# Designing a minibinder against a bacterial nucleoside diphosphate kinase regulator

The binder covers one face of a helix near the N-terminus of this bacterial nucleoside diphosphate kinase regulator, along with a neighbouring helical turn and nearby loops. All structures and binding outcomes here are computed predictions, and none has been measured.

Target sequence: MNARSIIVTEKDLGRLSALLRAQGEASGLDQEHLHDLQGELKRAVVVDAEDVPAGVVTMHSRVRVQDVATGESWTYTLVFPHDADIASGRLSVLAPLGTALLGYREGDEIEWRMPGGVRRVRILEVTRDVPGAKSTQATTAASEPAGSTEPSLPA

Starting binder, 91 residues: SPPLFNVVIIIEDDDDVDAKAIEVKLGETESLTMEVDGKEVDVEVTLDRDDDGNLKVTLKLDFDGKIIEKEFTIKSYDPLFNRPFAAAFLN

Here is the predicted structure of the unmutated complex.
């Protein structure tokens, strides 16, 4: 087992674990990135929200990332699936890029698995939007690159 | 036959969460029971398309006699990267 221990809050661990369990019951966890996330959550370093180190990607973090090869960058807010809207910059935590970002830190490089191959992505900046708005359904958009449909889709 | 989707439902009350998945055919309604804080929640899930062709999930909850109804539009649906989801926060 070679995976780094990611950092997650206790509340987010509960929510994500429930989501992944439900996802696995519905259709099996055939998608490699979801299986990997489930394993990461089982061995995560669990902290209270106030103890999350600066620069760690958590739920509802605003994250600027850069494709290492091209230098192109994007900003996403990491959200639960029901709030996802890539046109508004809200990236589902269960999408391939979302699962790769959760619990990592500014300066980390991660692998983004796509149908056309693997991209290396660097986490440039993480802004944490505290106070953990668990009731948020939608919606307030930061503008994001309109040309990208989803981070994990080929052009 | 109408397309079949796996819809993931999450219900949360402050410190308790339940999540379940249910298969729903486009244009149809399915029912399930979920539980938070030891109380049953009766859930109806309807899957349709809106006037723009996006998937729409309508969630109707019966929580201790209180009826809650919410709609979710799933834009840019791609089965490789997202699932139809609906969520209700009961607090």
């Amino acid at each position: 087992m070679n995976a780094r221990s990611i950092i997650v809050t206790e509340k987010d661990l509960g929510r994500l674990s429930a989501l992944l369990r439900a996802q696995g019951e519905a259709s099996g966890l055939d998608q490699e990135h979801l299986h990997d996330l489930q394993g990461e959550l089982k061995r995560a370093v669990v902290v209270d929200a106030e103890d999350v180190p600066a620069g760690v990607v958590t739920m509802h973090s605003r994250v600027r990332v850069q494709d290492v090869a091209t230098g192109e960058s994007w900003t996403y807010t990491l959200v639960f699936p029901h709030d996802a809207d890539i046109a508004s910059g809200r990236l589902s935590v269960l999408a391939p890029l979302g699962t790769a970002l959760l619990g990592y830190r500014e300066g980390d490089e991660i692998e983004w698995r796509m149908p056309g191959g693997v991209r290396r992505v660097r986490i440039l900046e993480v802004t944490r939007d505290v106070p953990g708005a668990k009731s948020t359904q939608a919606t307030t958009a930061a503008s994001e690159p309109a040309g990208s449909t989803e981070p994990s889709l080929p052009a | 036959s109408p397309p079949l989707f796996n819809v993931v439902i999450i219900i949360e009350d402050d410190d308790d969460v339940d999540a379940k998945a249910i298969e729903v055919k486009l244009g149809e309604t399915e029912s399930l029971t979920m539980e938070v804080d030891g109380k049953e929640v009766d859930v109806e899930v309807t899957l349709d398309r809106d006037d723009d062709g996006n998937l729409k999930v309508t969630l109707k909850l019966d929580f201790d006699g209180k009826i809650i109804e919410k709609e979710f539009t799933i834009k840019s649906y791609d089965p490789l990267f997202n699932r139809p989801f609906a969520a209700a926060f009961l607090n």

Each candidate makes substitutions in the baseline, the best binder up to that point.

## The binder's first strand and loops

The first candidate changes Ile10 to Met in the first strand, with Tyr77 to Ser and Leu80 to Glu in a loop. The starting binder has no reliable placement, so their original contacts are unknown. After these substitutions, the binder is predicted to bind far tighter, and it becomes the baseline. Met10 rests against target Arg15, Glu80 grazes target Leu94, and Ser77 has no lasting partner. Flexible methionine may suit the arginine's hydrocarbon stem, but the credit belongs to all three together.

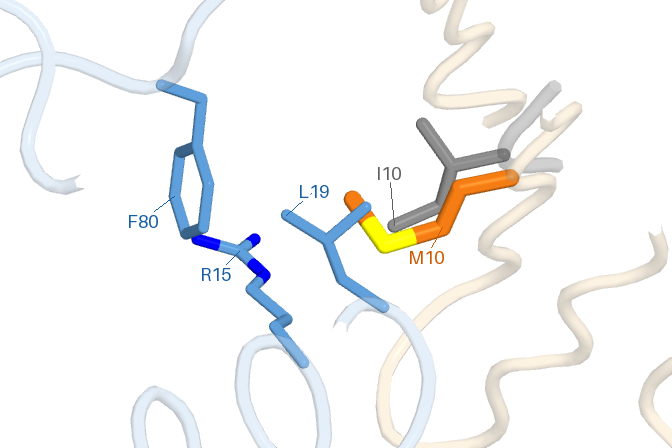
Ile10 to Met near target Arg15, Leu19 and Phe80, with the old side chain gray, the new one orange and target residues blue. Throughout, dashed lines are the polar contacts of just the one model drawn; the text counts only contacts that most of the models share.

Asp15 to Phe replaces a loop residue that forms a salt bridge with target Lys11. In predicted binding, this makes the binder inferior to the baseline. Phe15 finds no steady contact, and Met10 trades target Arg15 for target Phe80. An aromatic ring probably cannot make up for the lost charge pair.

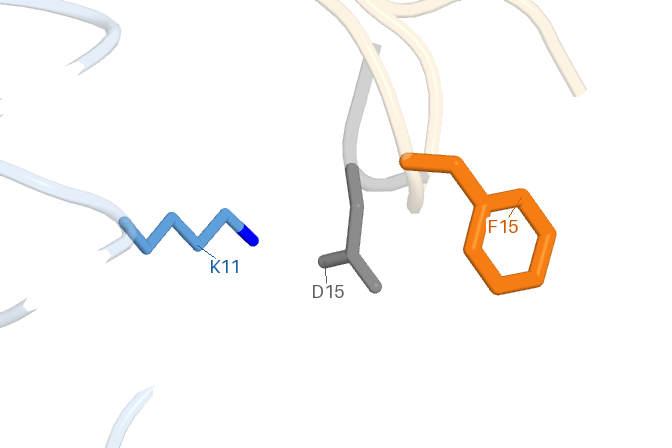
Asp15 to Phe beside target Lys11.

Next come Ile9 to Val in the first strand and Asp78 to Asn in a loop, where neither original residue holds a steady contact. This variant's predicted grip is tighter than before, and both substitutions carry forward. Val9 stays clear of the target, Asn78 brushes target Pro81 and Ala84, and binder Lys75 gains a salt bridge with target Asp85, although binder Ala87 and Phe89 leave target His82. Removing a negative charge may ease the approach to Asp85, but neither substitution is tested alone.

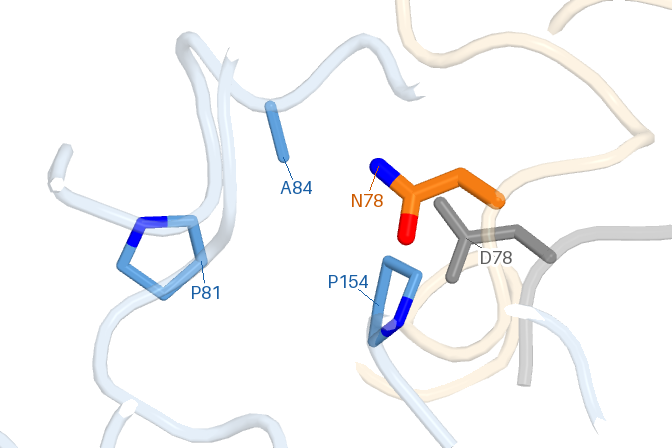
Asp78 to Asn with target Pro81, Ala84 and Pro154.

## Around target His82

Lys20 to Arg, Pro79 to Lys and Ala87 to Gly alter residues that respectively graze target Ala22, lie against target Pro154 and graze target His82. The resulting binder is expected to bind far more loosely. It docks differently: Arg20 still skims Ala22, Lys79 has no stable partner, and Gly87 brushes target Thr139 and Thr140. Losing a proline and gaining a glycine may make the backbone too flexible.

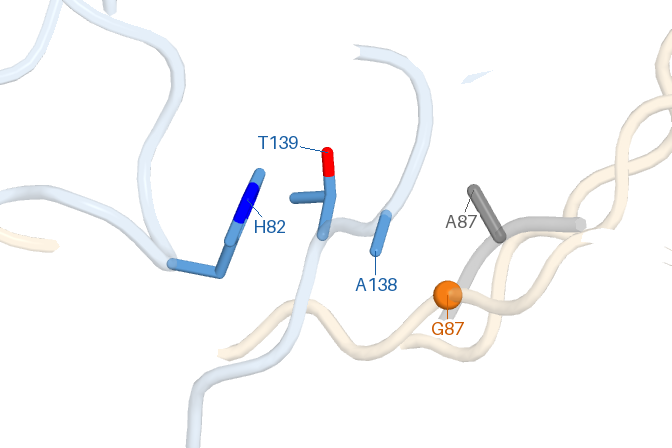
Ala87 to Gly with target His82, Ala138 and Thr139.

The next candidate combines Lys75 to Glu with Phe85 to Gln and Phe89 to Gly, the latter two in the seventh strand. Lys75 pairs with target Asp85, Phe85 nestles against target Leu19, Pro81 and His82, and Phe89 leans on target Arg15. The combination is predicted to make the binder far inferior to the baseline. It docks elsewhere or in another orientation, and none of the new residues keeps a steady contact. Charge reversal and the loss of two rings are all plausible causes.

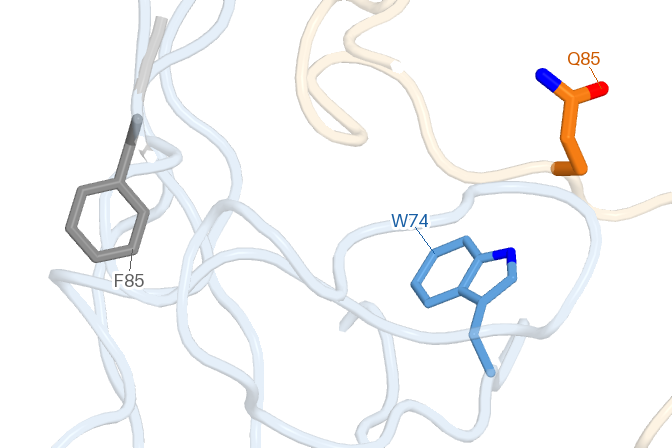
Phe85 to Gln near target Trp74, with the old binder overlaid on the new pose.

Glu12 to Gln, Phe72 to Gln and Pro79 to Ile involve the first strand's salt bridges to target Lys11 and Arg15, the sixth strand's contact with target His82, and the loop's contact with target Pro154. This variant's modelled grip is far looser than before. In a shifted pose, Gln12 still lies along Arg15 and Gln72 against His82, while Ile79 has no lasting partner. A neutral amide cannot form salt bridges, which may explain part of the drop.

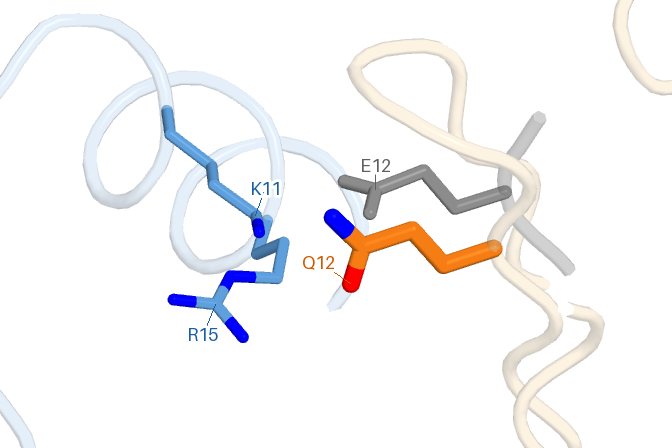
Glu12 to Gln with target Lys11 and Arg15.

Phe72 to Ile, Asn78 to Phe and Phe89 to Lys change residues that respectively touch target His82, skim target Pro81 and Ala84, and rest on target Arg15. After these substitutions, the binder is predicted to bind more loosely. Phe78 reaches target Ile86, but Ile72 only grazes His82, and Lys89 brings a positive charge close to Arg15. Repulsion and thinner packing may outweigh the new contact.

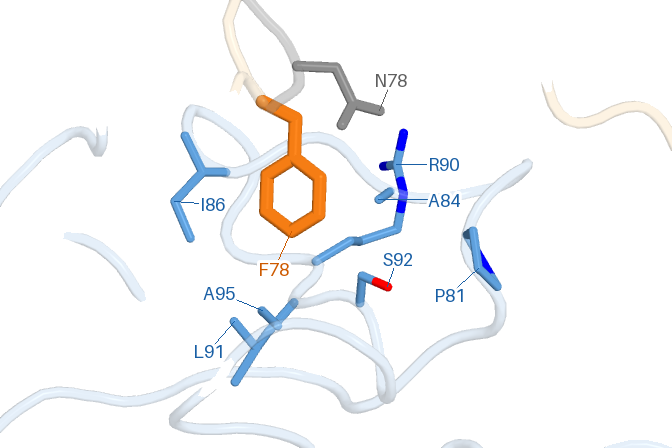
Asn78 to Phe among target Pro81, Ala84, Ile86, Arg90, Leu91, Ser92 and Ala95.

## Along the target's helix

Asp15 to Arg, Ala19 to Phe and Pro79 to His replace the binder's partners for target Lys11, Ala18 and Pro154. In computed binding, they together make the binder far inferior to the baseline. No reliable docking emerges, so any reason is conjecture: arginine could repel Lys11, and phenylalanine could crowd the helix.

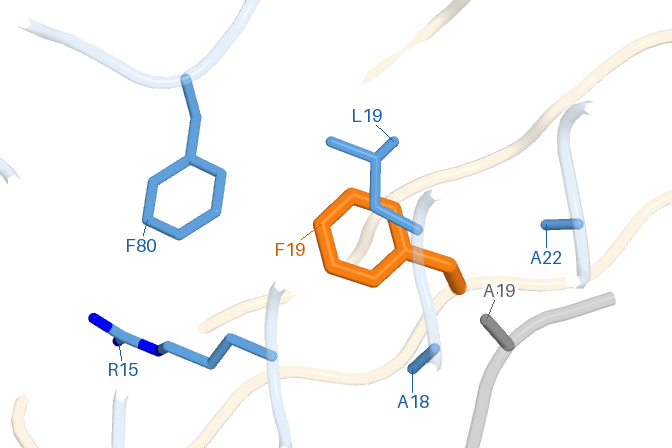
Ala19 to Phe with target Arg15, Ala18, Leu19, Ala22 and Phe80.

Val8 to Ile enlarges a first-strand residue that sits against target Ala22 and Gln23. The variant's predicted grip is no tighter or looser than before, so the baseline keeps valine. Ile8 touches target Leu19 and Ala22, and binder Asn78 settles against target Ala84. The extra carbon seems to be tolerated without adding much.

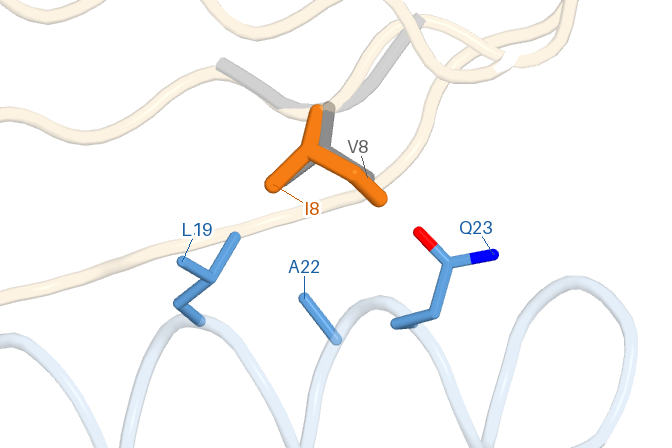
Val8 to Ile beside target Leu19, Ala22 and Gln23.

## The binder's loops

Asp14 to Glu and Pro79 to Phe alter one residue whose backbone hydrogen-bonds to target Lys11 and another that touches target Pro154. After both, the binder is expected to bind more loosely. Glu14 keeps the hydrogen bond, but Phe79 has no steady partner, and the shifted pose separates binder Glu12 from Lys11. Proline may help shape this loop, though the pair does not isolate its role.

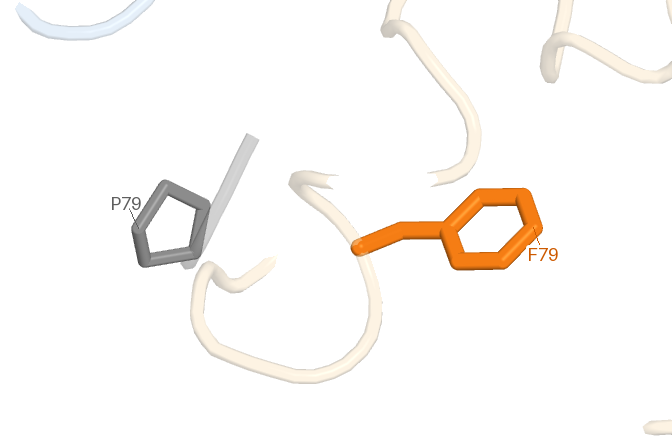
Pro79 to Phe, with the old binder overlaid on the new pose and no target residue close enough to draw.

Glu80 to Pro changes a loop residue that now rests against target Pro81. This is predicted to make the binder inferior to the baseline. Pro80 holds no steady contact, and the pose shifts, bringing binder Phe81 onto target Ala95 and Pro96 while breaking the bridge from binder Glu12 to target Lys11. A second consecutive proline may bend the loop unfavourably.

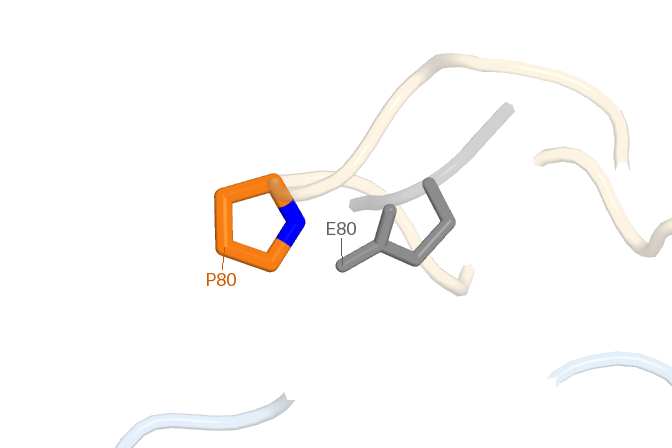
Glu80 to Pro, with the old binder overlaid on the new pose and no target residue within drawing range.

## The strands facing the helix and turn

Val8 to Ile, Lys75 to Arg and Phe85 to Arg are tried together. Val8 touches target Ala22 and Gln23, Lys75 bridges to target Asp85, and Phe85 meets target Leu19, Pro81 and His82. This variant's computed grip is looser than before. In a shifted pose, Ile8 keeps valine's partners, while Arg75 only grazes Asp85. Arg85 hydrogen-bonds to Gln23 and lies against Pro81 and target Leu94, leaving His82. Since Ile8 alone makes little difference, one or both arginines are the likelier cause.

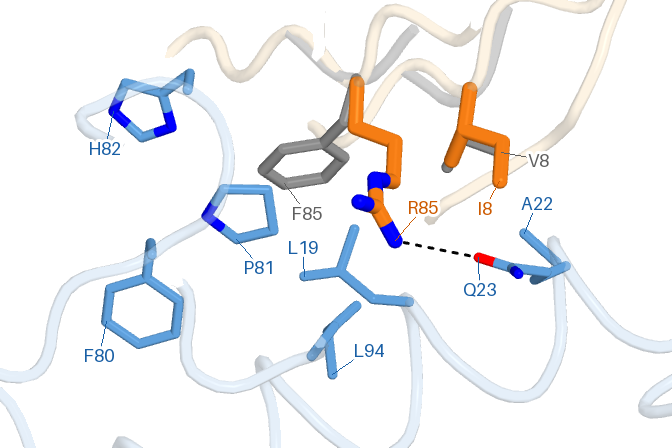
Phe85 to Arg and Val8 to Ile with target Leu19, Ala22, Gln23, Phe80, Pro81, His82 and Leu94.

Ala19 to Phe, Phe72 to Arg and Pro79 to Val replace residues touching target Ala18, His82 and Pro154. After these substitutions, the binder is predicted to bind far more loosely. Again it has no reliable placement. Both candidates carrying Phe19 end this way, which suggests crowding against the helix, although both also lose Pro79.

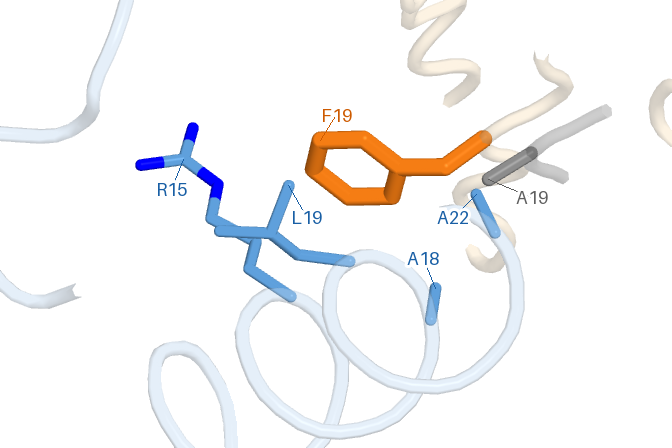
Ala19 to Phe facing target Arg15, Ala18, Leu19 and Ala22.

Glu12 to Leu replaces the acid that bridges to target Lys11 and Arg15 and lies along the latter. In modelled binding, this makes the binder inferior to the baseline. Leu12 still touches Arg15, but the salt bridges vanish, as do those made by binder Asp15 and Lys75. As with glutamine, contact without charge appears insufficient here.

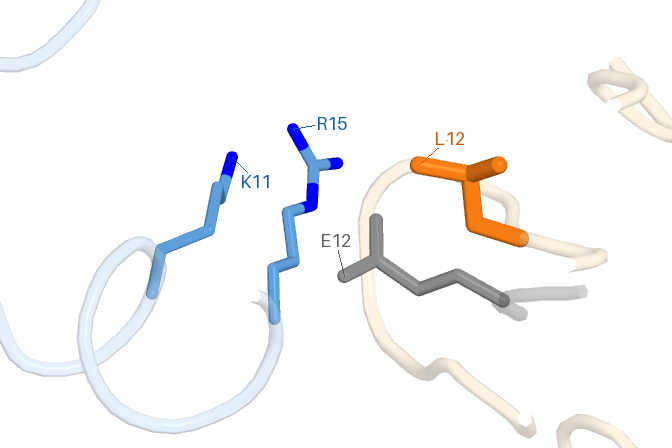
Glu12 to Leu with target Lys11 and Arg15.

Phe85 to His changes the ring set against target Leu19, Pro81 and His82. The variant's predicted grip is tighter than before, and it becomes the baseline. His85 keeps Pro81 and His82. The pose shifts so that binder Met10 and Ala19 reach Leu19 and binder Ala87 meets His82, while Val8 leaves the helix. A smaller side chain may let the surfaces settle together while preserving the aromatic ring that glutamine and arginine lack.

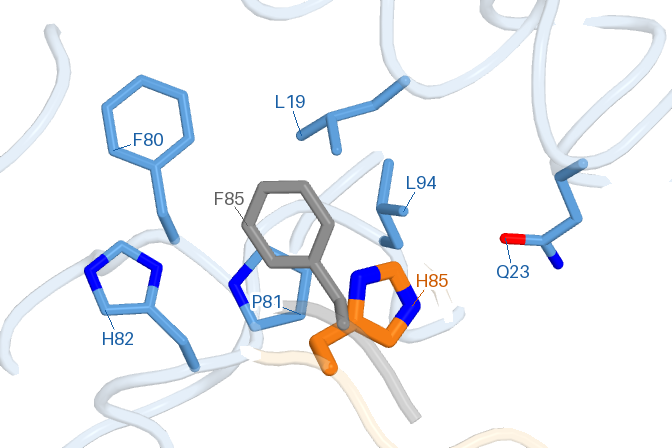
Phe85 to His with target Leu19, Gln23, Phe80, Pro81, His82 and Leu94.

## What this surface wants

The best design carries Ile9 to Val, Ile10 to Met, Tyr77 to Ser, Asp78 to Asn, Leu80 to Glu and Phe85 to His. It is predicted to bind far better than the start, with a confidently modelled interface.

Final sequence: SPPLFNVVVMIEDDDDVDAKAIEVKLGETESLTMEVDGKEVDVEVTLDRDDDGNLKVTLKLDFDGKIIEKEFTIKSSNPEFNRPHAAAFLN

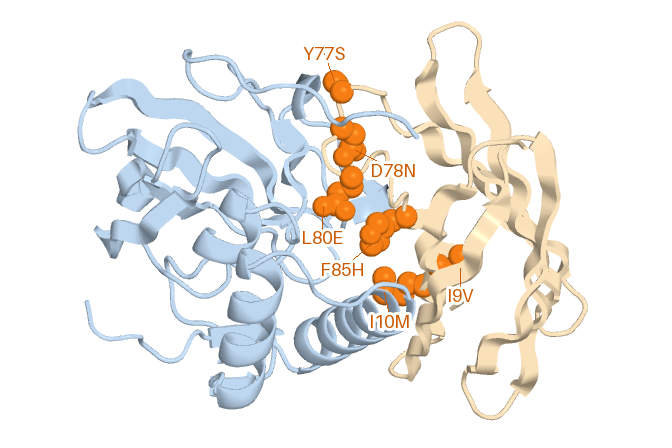
The final complex, with the target pale blue, the binder pale orange and side chains that differ from the start as orange spheres.

The predictions favor complementary charges: binder Glu12 with target Arg15, binder Asp15 with target Lys11, and binder Lys75 with target Asp85. Binder Asp18 also pairs with target Arg21, though it is never varied. Along the target's helix, they favor modest nonpolar side chains, with binder Met10, Val17 and Ala19 covering target Gly14, Arg15, Ala18 and Leu19. Around target His82, they favor binder Phe72, Ala87 and Phe89, with a compact histidine ring at binder position 85 that also meets target Pro81.

Single substitutions argue against hydrophobic replacements for binder Glu12 or Asp15, and against proline at binder position 80. With less certainty, because the evidence comes from combinations, the predictions favor keeping binder Pro79, avoiding bulk at binder position 19, and keeping positive charges away from target Lys11 and Arg15.